A surface that sets acidic side chains beside exposed hydrophobic ones poses a double problem: a binder must cover the nonpolar parts without stripping water from charges it cannot compensate. The site studied here, on a bacterial heavy-metal-associated domain-containing protein, was of this kind, and the binder was an antibody Fv. All structures were computed models, and every outcome was a prediction drawn from them rather than a measurement.

Target sequence: MKENNISRYAEKKENALMETVVLKVSGMETEKDPKKVRRAAKQFEGVSKVTVNQETGEVEVGFEPPATLNVIKLAIEEEGFTVSE

Starting Fv: VH: DVQLQESGPSLVKPSQTLSLTCSVTGDSVSGILWSWIRKFPGNRLEYMGYVRYDGSTYYNPSLKSRISITRDTSKNQYYLDLNSVTTEDTATYYCANGLGQYWGQGTLVTVSA VL: DIVLTQSPATLSVTPGNSVSLSCRASQSVGNLLHWYQQKSHESPRLLIKAVYFRMSGIPSRFSGSGSGTDFTLSINSVETEDFGMYFCQQLLSGPYTFGGGTKLEIK

Modelled complex:
Amino acid sequence: MKENNISRYAEKKENALMETVVLKVSGMETEKDPKKVRRAAKQFEGVSKVTVNQETGEVEVGFEPPATLNVIKLAIEEEGFTVSE
Amino acid sequence: DVQLQESGPSLVKPSQTLSLTCSVTGDSVSGILWSWIRKFPGNRLEYMGYVRYDGSTYYNPSLKSRISITRDTSKNQYYLDLNSVTTEDTATYYCANGLGQYWGQGTLVTVSA
Amino acid sequence: DIVLTQSPATLSVTPGNSVSLSCRASQSVGNLLHWYQQKSHESPRLLIKAVYFRMSGIPSRFSGSGSGTDFTLSINSVETEDFGMYFCQQLLSGPYTFGGGTKLEIK
């Protein structure tokens, strides 16, 4: 009973192509830096959501193919920030 | 958009230090990572290294004992010093935003006696 | 160092025809590979970032494909302004090496 309900939820979520990951980004020192991070991540087709918390360094990224996590991380690092996970 | 301009001597003698300046301007300067890249005669490109806005660096291991990349954030300038040059260091030197997003015009440096 | 081998070294093409330029890596670089164009007396210009992502202002006749070790830059219906040198660069790890280039020239 409970397993069947959980399985149906899992099947619905497995049909979604989008992933959401929270990255830890350091080096955002100025008030303009969150915008740089957001712009860097959003440049890729497939990125639909980028939320930056400058105080915690947490960057939430929603994406689907052709975008990949590694390409998004590269873009943020190319702007000079440090990404840890 | 960002504008990058290399400046420095066009001729350097062997065993001397090659010193170049990259001046960066523009309202949409997006990078805090700035690279030096060179192109040898014969179209071979070599990534030399970068400096971040905070002063931290990465250097190509093939150059590590000879290269220094620094910056002056008040002038928005980035510097390359390459020590003990030989004729094999003759190349066009570029500065670039990021690892190669936007490139300067390049400056040819010839190393000869 | 990760070695990038570009082939052919020279590619002669009649304008209007389509071409493919190859870049092969000595080990997997995932999709962390950029393509550049350099025309005579100009600086390199980033065409395609991370295999697939065409930079703003780059004509749609340019496209990239591949992953891992085998990458292709395709130019559909080559125009006269497309002649010049093309380079690939891997961004997986330093030193961020470049391929040896392909010269695209008029046939």
């Amino acid at each position: 009973m409970k397993e069947n309900n959980i399985s149906r939820y899992a099947e619905k979520k497995e049909n979604a192509l989008m992933e959401t990951v929270v990255l830890k980004v350091s080096g955002m020192e100025t008030e303009k830096d969150p915008k740089k991070v957001r712009r860097a991540a959003k440049q890729f087709e497939g990125v639909s959501k980028v939320t930056v918390n400058q105080e915690t360094g947490e960057v939430e990224v929603g994406f689907e193919p052709p975008a990949t996590l590694n390409v998004i991380k590269l873009a943020i690092e190319e702007e000079g920030f440090t990404v840890s996970e | 958009d960002v504008q990058l301009q290399e400046s420095g001597p066009s001729l350097v003698k062997p065993s001397q230090t090659l010193s170049l300046t990259c001046s960066v301007t523009g309202d949409s300067v997006s990078g805090i990572l700035w690279s030096w890249i060179r192109k040898f005669p014969g179209n071979r490109l070599e990534y030399m290294g970068y400096v971040r806005y905070d002063g931290s660096t990465y250097y190509n291991p093939s150059l590590k004992s000879r290269i220094s990349i620094t910056r002056d954030t008040s002038k928005n300038q980035y510097y390359l010093d390459l020590n003990s040059v030989t004729t094999e260091d003759t190349a066009t030197y570029y500065c670039a935003n990021g690892l190669g997003q936007y490139w300067g015009q390049g400056t040819l440096v010839t190393v000869s006696a | 160092d990760i070695v990038l081998t570009q082939s052919p070294a020279t590619l002669s093409v009649t304008p209007g025809n389509s071409v493919s330029l190859s870049c092969r890596a000595s080990q997997s670089v995932g999709n962390l590979l950029h393509w550049y164009q350099q025309k005579s007396h100009e600086s390199p210009r980033l065409l395609i970032k991370a295999v697939y992502f065409r930079m703003s202002g780059i004509p749609s006749r340019f496209s990239g494909s591949g992953s891992g070790t085998d990458f292709t830059l395709s130019i559909n219906s080559v125009e006269t302004e497309d002649f010049g040198m093309y380079f690939c660069q891997q961004l997986l790890s330093g030193p961020y090496t470049f391929g040896g280039g392909t010269k695209l020239e008029i046939k």

Numbering runs sequentially along each chain. Binder residues carry the prefix VH or VL, and unprefixed residues belong to the target.

One target helix presented Asn70, Val71 and Leu74, then Glu77, Glu78 and Glu79, before turning into a loop at Gly80. Another carried Asp33 and Lys36. In the starting Fv, the first template, VL covered Val71, Leu74 and the nearby Phe44, while VH met Glu78, Gly80, Phe81 and Thr82. Each design was built on the template, the best design so far, and compared with it.

The affinity of VL N31G+L32R+L91G was estimated to be lower than the template's. In the template, VL Leu32 of CDR-L1 lay against Asn70, Val71 and Leu74, VL Leu91 of CDR-L3 also covered Leu74, and VL Asn31 only grazed the target. The design could not be placed reliably. Exchanging the leucines for a charge and a gap plausibly spoiled their hydrophobic fit.

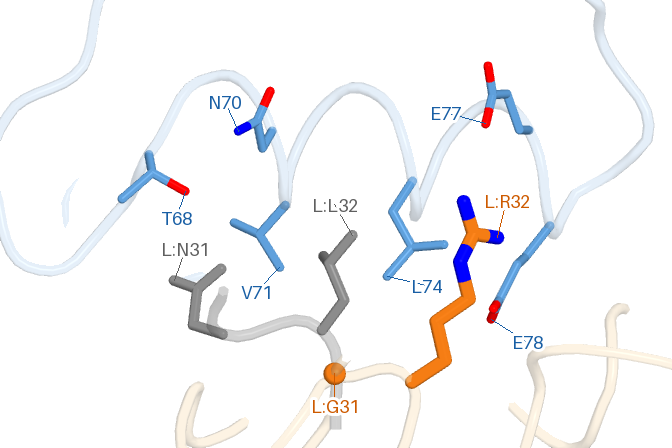
VL L32R and N31G near target Asn70, Val71 and Leu74, with old side chains gray, new ones orange and target residues blue. The close-ups each come from a single predicted structure, whose polar contacts are dashed; only those that persist from model to model count as bonds in the text.

For VH L33I+L99S against the template, the predicted advantage went to the template. VH Leu99 in CDR-H3 had rested on Glu78 and hydrogen-bonded to it through its backbone, while VH Leu33 in CDR-H1 skimmed Glu77 through Gly80. No dependable complex emerged. Serine may have offered too little surface to Glu78, or the branched isoleucine may have fitted poorly.

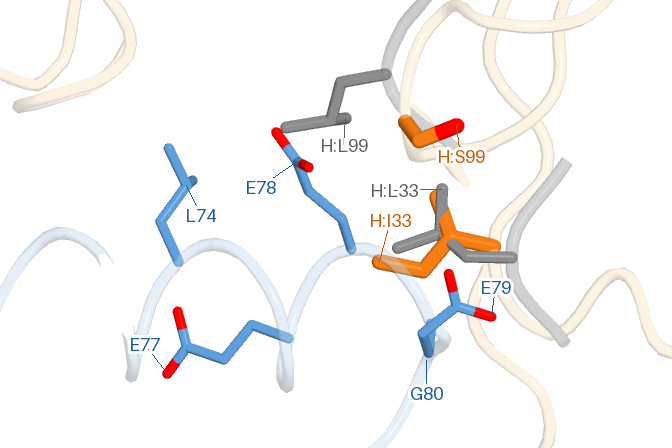
VH L33I and L99S beside target Glu77, Glu78, Glu79 and Gly80.

Predicted affinity went up with VH I32P + VL N31E. VH Ile32 had lain on Gly80 and Phe81, whereas the proline met Glu79, and VH Tyr53 of CDR-H2 gained contact with Gly27. VL Glu31 brushed Thr68 and Val71 as lightly as the asparagine had. The contacts suggested a reseating of the VH loops, though neither edit was tested alone. This design became the template.

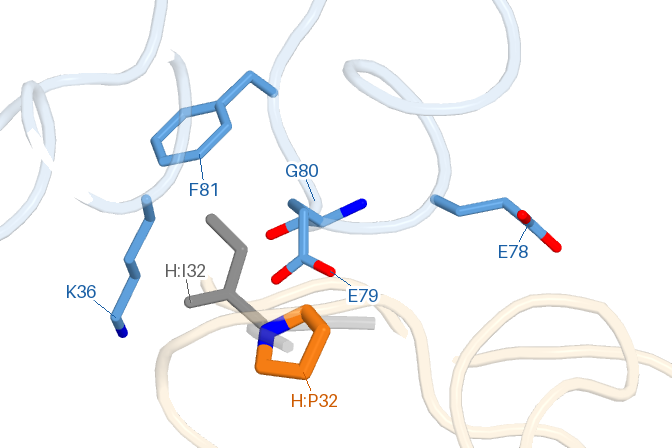
VH I32P near target Glu79, Gly80 and Phe81.

The modelled effect of VL E31L+F53W was to reduce binding. VL Leu31 made firmer contact with Val71 than the glutamate had. In CDR-L2, however, VL Phe53 had spanned Phe44, Glu45 and Pro66, and tryptophan kept only Phe44. VH Tyr53 also left Gly27. The larger ring apparently matched this patch less well.

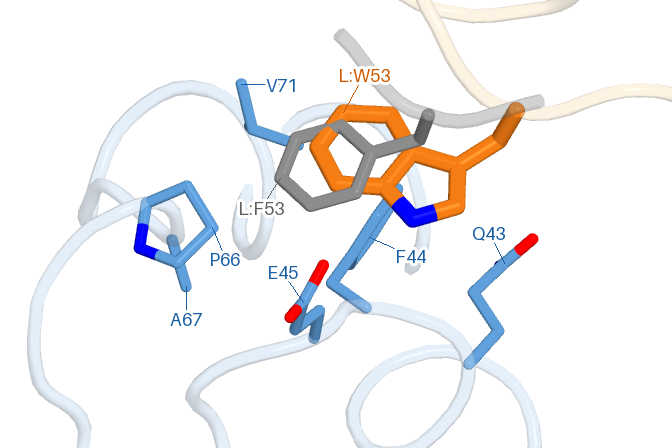
VL F53W beside target Phe44, Glu45 and Pro66.

VH L99R + VL L32I+F53H was expected to leave the Fv binding far less tightly. The edits altered the side chains covering Glu78, the Val71–Leu74 patch and the Phe44–Pro66 patch all at once. Histidine is more polar than phenylalanine and isoleucine differs in shape from leucine, but without a credible model of the complex the loss could not be apportioned.

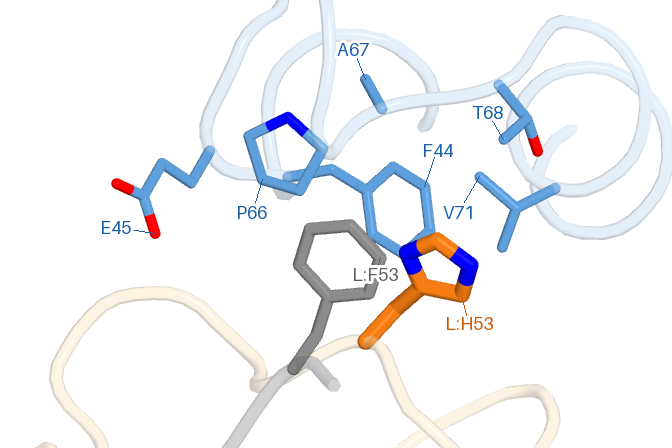
VL F53H near target Phe44, Glu45 and Pro66.

The affinity of VH Y53T+L99P + VL G30N was estimated to be close to the template's. VH Thr53 traded the tyrosine's packing on Gly27 and Glu29 for a hydrogen bond to the Gly80 backbone. VH Pro99 stayed against Glu78 but lost the leucine's backbone hydrogen bond, while the framework residue VL Lys49 gained a salt bridge to Glu78. VL Asn30 just reached Asn70. Gains and losses seemed to cancel, and the template was kept.

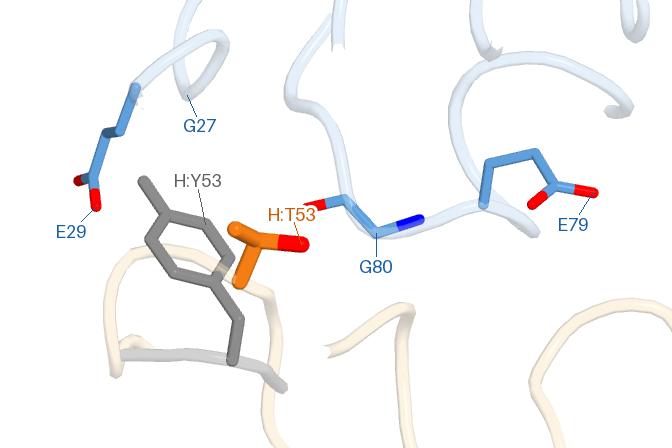
VH Y53T among target Gly27, Glu29, Glu79 and Gly80.

Against VH P32H + VL L91W, the template held a large predicted advantage. VH Pro32 had sat on Glu79 and VL Leu91 on Leu74, and the design found no convincing placement. Both replacements were bulkier rings, so crowding against the helix was a reasonable suspicion.

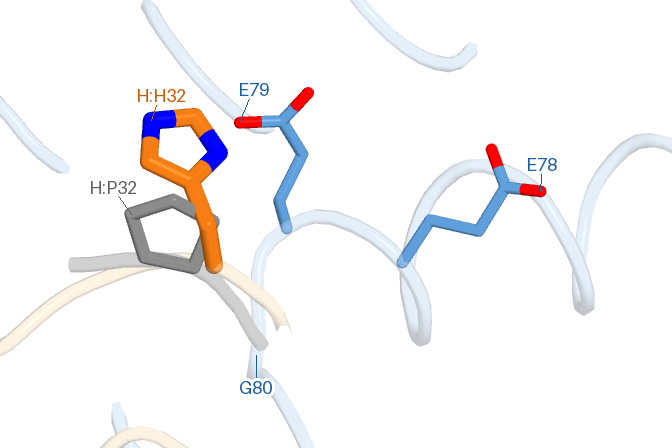
VH P32H near target Glu78, Glu79 and Gly80.

Predicted affinity went down with VH G31E+G98K. Both glycines had made only glancing contact. VH Lys98 packed against Glu78 and formed a salt bridge with Glu79, and VL Lys49 paired with Glu78, but VH Glu31 brought its own negative charge close to Glu79. VH Arg52 lost its hydrogen bond to Thr82, and VH Tyr53 left Gly27. Repulsion and the displaced CDR-H2 contacts probably outweighed the new ion pairs.

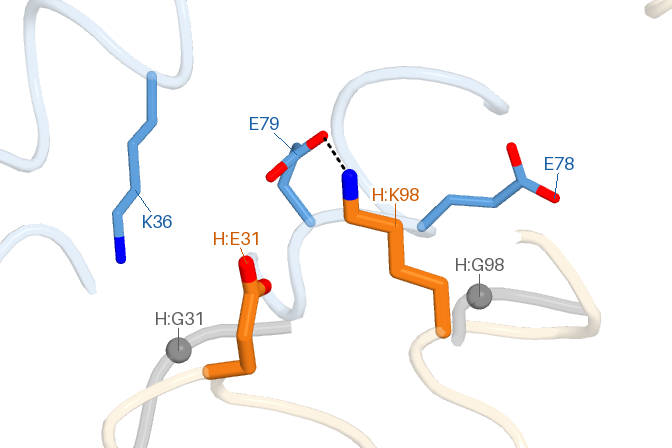
VH G98K and G31E near target Lys36, Glu78 and Glu79.

In the models, VH D27W+Y53H + VL A50F reduced binding sharply. VH Asp27 had been at the edge of Lys36, VH Tyr53 on Gly27 and Glu29, and VL Ala50 against Val71. No reliable complex was obtained. Phenylalanine may have overfilled the space that a methyl group occupied, and tryptophan removed a charge complementary to Lys36.

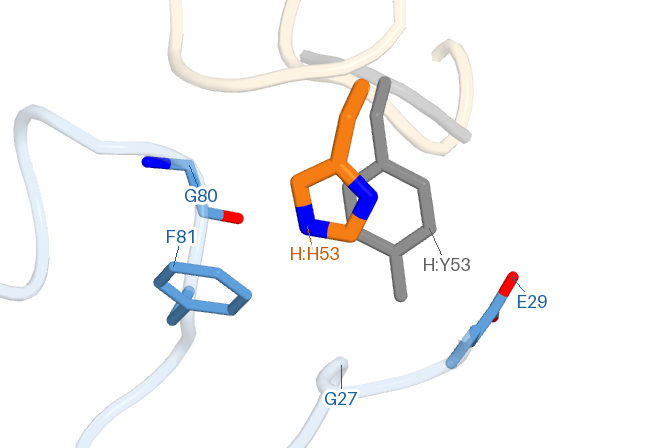
VH Y53H, with the variant overlaid on the template's pose, near target Gly27, Glu29, Gly80 and Phe81.

VH L99R+Q101T + VL E31D was predicted to leave the Fv binding less tightly. VH Arg99 kept the leucine's contacts with Glu78 and added a salt bridge, and VL Asp31 advanced from a light touch to packing and hydrogen bonding with Thr68. VH Thr101, however, largely gave up the glutamine's hold on Glu78. These contacts did not readily explain the decline, although exposed ion pairs often barely repay their cost in desolvation.

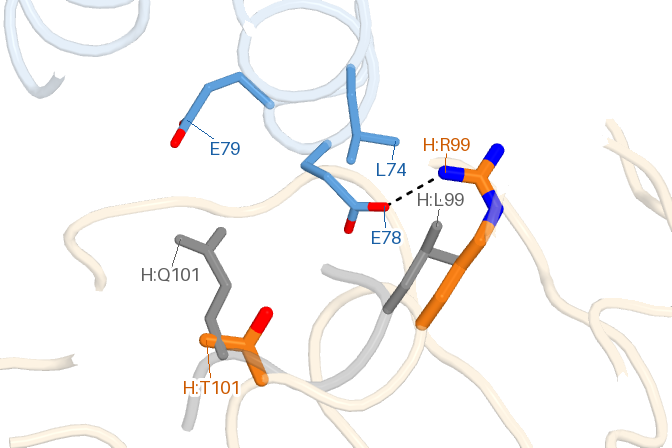
VH L99R and Q101T beside target Leu74, Glu78 and Glu79.

The affinity of VH L33F + VL F53L was estimated to be far below the template's. In this template, VH Leu33 lay on Glu78 and Gly80 and shared a main-chain hydrogen bond with Glu78, while VL Phe53 covered Phe44, Glu45 and Pro66. The design had no trustworthy bound arrangement. Both positions stayed hydrophobic, which suggested that shape mattered at one or both.

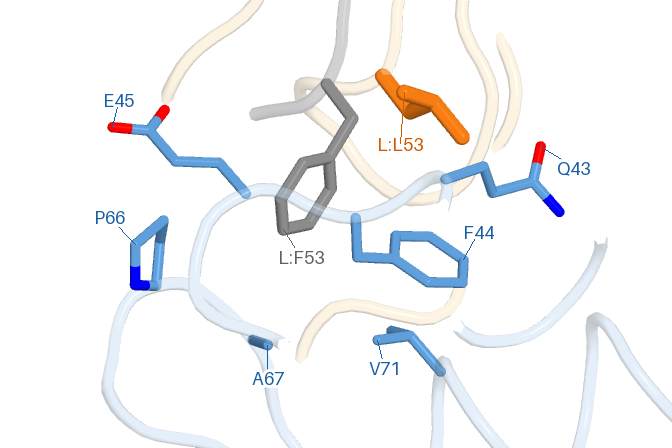
VL F53L near target Phe44, Glu45 and Pro66.

For VH G31S+P32G+L99P against the template, the predicted advantage went to the design by a wide margin. VH Ser31 hydrogen-bonded to Asp33 and Lys36, where glycine had made only fleeting contact with Lys36. VH Gly32 gave up the proline's packing on Glu79, and VH Pro99 kept its place on Glu78 without the backbone hydrogen bond. VL Lys49 again paired with Glu78, and VL Phe53 reached Val71.

A hydroxyl can both donate and accept hydrogen bonds, which suits an adjacent acid and amine, and the neighboring glycine may have let the loop present it. L99P had already appeared in a tie, which pointed toward the CDR-H1 edits without isolating them. This design became the template.

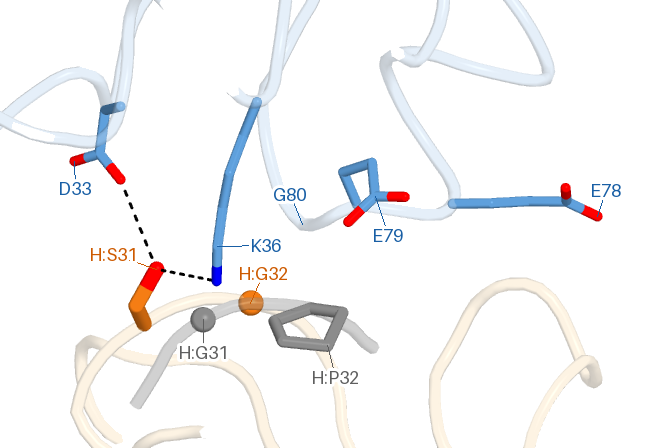
VH G31S and P32G near target Asp33, Lys36, Glu79 and Gly80.

Predicted affinity fell steeply with VH S31Q+P99H + VL K49H. The edits replaced the hydroxyl serving Asp33 and Lys36, the proline on Glu78, and VL Lys49, which had hydrogen-bonded to Gln43, lain on Phe44 and paired with Glu78. The complex could not be modelled with confidence. Shorter and mostly uncharged, histidine was unlikely to reproduce the lysine's roles.

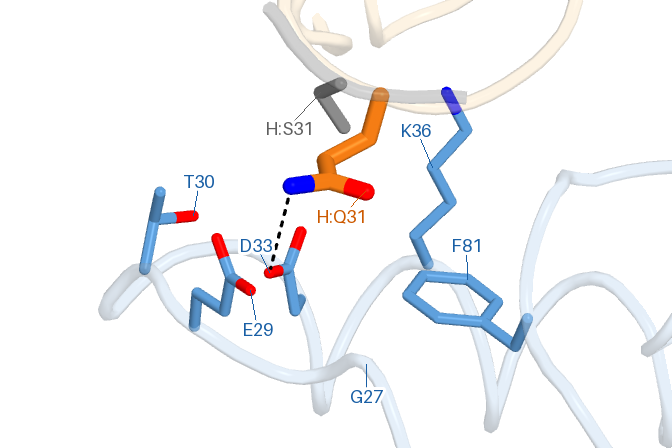
VH S31Q near target Thr30, Asp33 and Lys36.

The computed effect of VH D27S+Y53F was to weaken binding. VH Asp27 by now formed a salt bridge with Lys36, whereas serine made no lasting contact, and VH Ser31 lost its bond to Asp33. VH Phe53 kept Gly27 and exchanged Glu29 for Gly80, while VL Leu32 regained Asn70. Loosening of the polar network around Lys36 was the likelier cause.

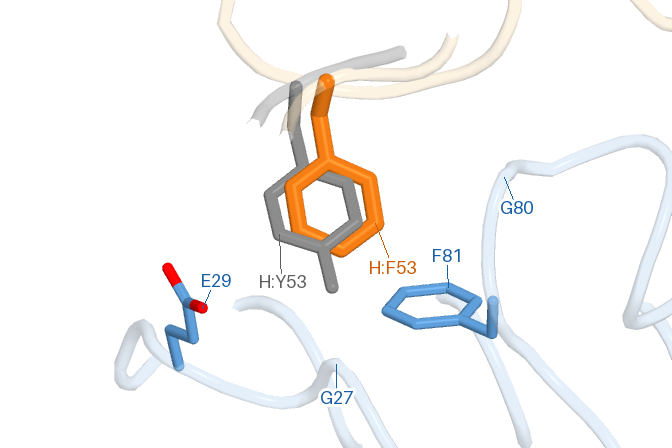
VH Y53F beside target Gly27, Glu29, Gly80 and Phe81.

VH G32N + VL L32F+L91V was expected to leave the Fv less tightly bound. Unlike the glycine, VH Asn32 packed against and hydrogen-bonded to Lys36 and Glu79. VL Phe32 kept Leu74 but traded Val71 for Asn70, and VL Val91 still met Leu74. VH Leu33 gained a main-chain bond to Glu79 and VL Glu31 engaged Thr68, yet VH Ser31 lost Asp33 and VL Phe53 lost Glu45. The new contacts apparently did not repay those they displaced.

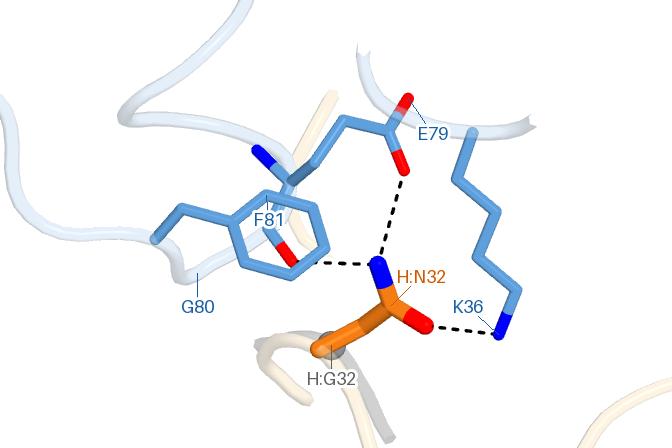
VH G32N near target Lys36, Glu79, Gly80 and Phe81.

The affinity of VH S30A+Y53T was estimated to be higher than the template's. Neither VH Ser30 nor the alanine held a steady contact. VH Thr53 replaced the tyrosine's packing on Gly27 and Glu29 with light touches there and along Glu79 to Phe81. Meanwhile VH Leu33 settled on Glu78, VH Arg52 on Gly80 and VL Leu32 on Asn70. Removing the ring may have let neighbors approach more closely, although Y53T had earlier tied in different company. This design became the template.

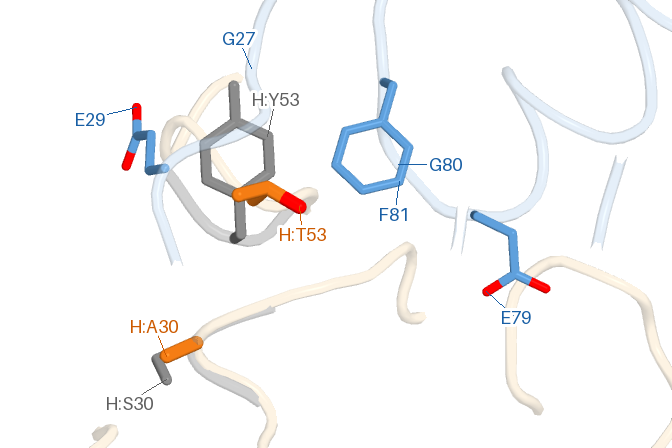
VH Y53T and S30A, shown with target Gly27, Glu29, Gly80 and Phe81.

Between VH L33S+G98T+P99R and the template, prediction favored the template. VH Ser33 barely reached Glu78 and Gly80, which leucine had covered, though VH Thr98 packed on Glu78 and VH Thr53 formed a main-chain bond with Gly80. VH Arg99 stayed on Glu78 and paired with Glu79, but approached the like-charged Arg39. The links from VH Asp27 to Lys36, VH Ser31 to Asp33 and VH Arg52 to Thr82 all disappeared, probably costing more than was gained.

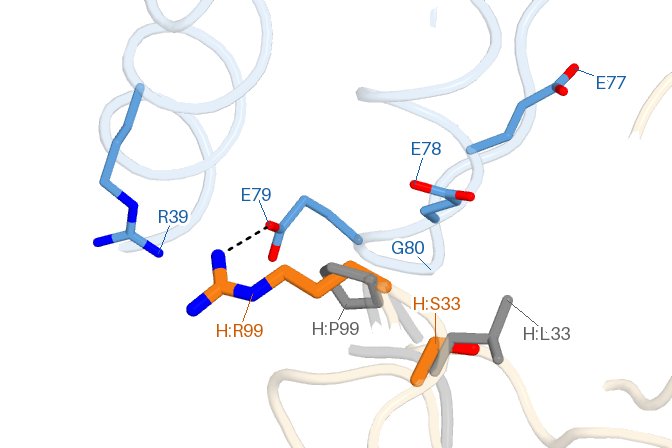
VH L33S and P99R near target Arg39, Glu78, Glu79 and Gly80.

The best design overall therefore carried VH S30A+G31S+I32G+Y53T+L99P + VL N31E. It had a confidently modelled interface and was predicted to bind far better than the starting Fv.

Final Fv: VH: DVQLQESGPSLVKPSQTLSLTCSVTGDSVASGLWSWIRKFPGNRLEYMGYVRTDGSTYYNPSLKSRISITRDTSKNQYYLDLNSVTTEDTATYYCANGPGQYWGQGTLVTVSA VL: DIVLTQSPATLSVTPGNSVSLSCRASQSVGELLHWYQQKSHESPRLLIKAVYFRMSGIPSRFSGSGSGTDFTLSINSVETEDFGMYFCQQLLSGPYTFGGGTKLEIK

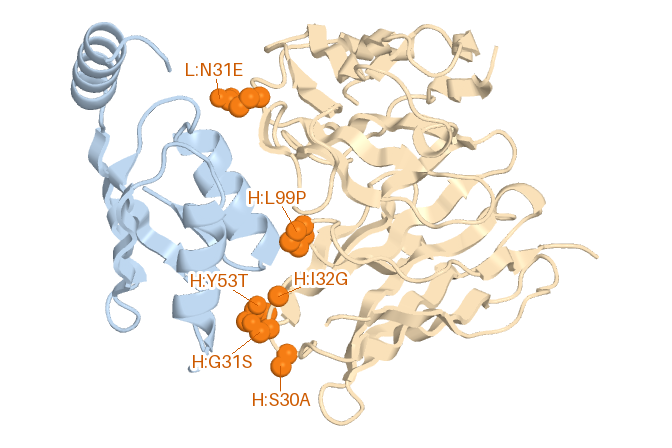
The whole final complex, with the target pale blue, the binder pale orange and side chains that differ from the start as orange spheres.

Because the edits always came in groups, preferences at single positions remained inferences. On the hydrophobic side, the predictions favored keeping the original fit: VL Leu32 and VL Leu91 over Leu74, a small VL Ala50 against Val71, and VL Phe53 across Phe44, Glu45, Pro66 and Val71. At Glu78 they favored nonpolar cover from VH Leu33 and VH Pro99, with a hydrogen bond from VL His34 and a salt bridge from VL Lys49. Around Asp33 and Lys36 they favored short polar partners, VH Ser31 and VH Asp27, with glycine at VH 32. Near Gly80 they favored a compact VH Thr53 beside VH Arg52, which bonded to Thr82.

The predictions disfavored designs that reshaped the fitted hydrophobic side chains, introduced bulky rings in place of smaller residues, or set an acid beside Glu79. Designs adding lysine or arginine to CDR-H3 also fared worse, even when salt bridges formed. On this acidic site, the models preferred close fit and well-placed short polar groups to extra positive charge.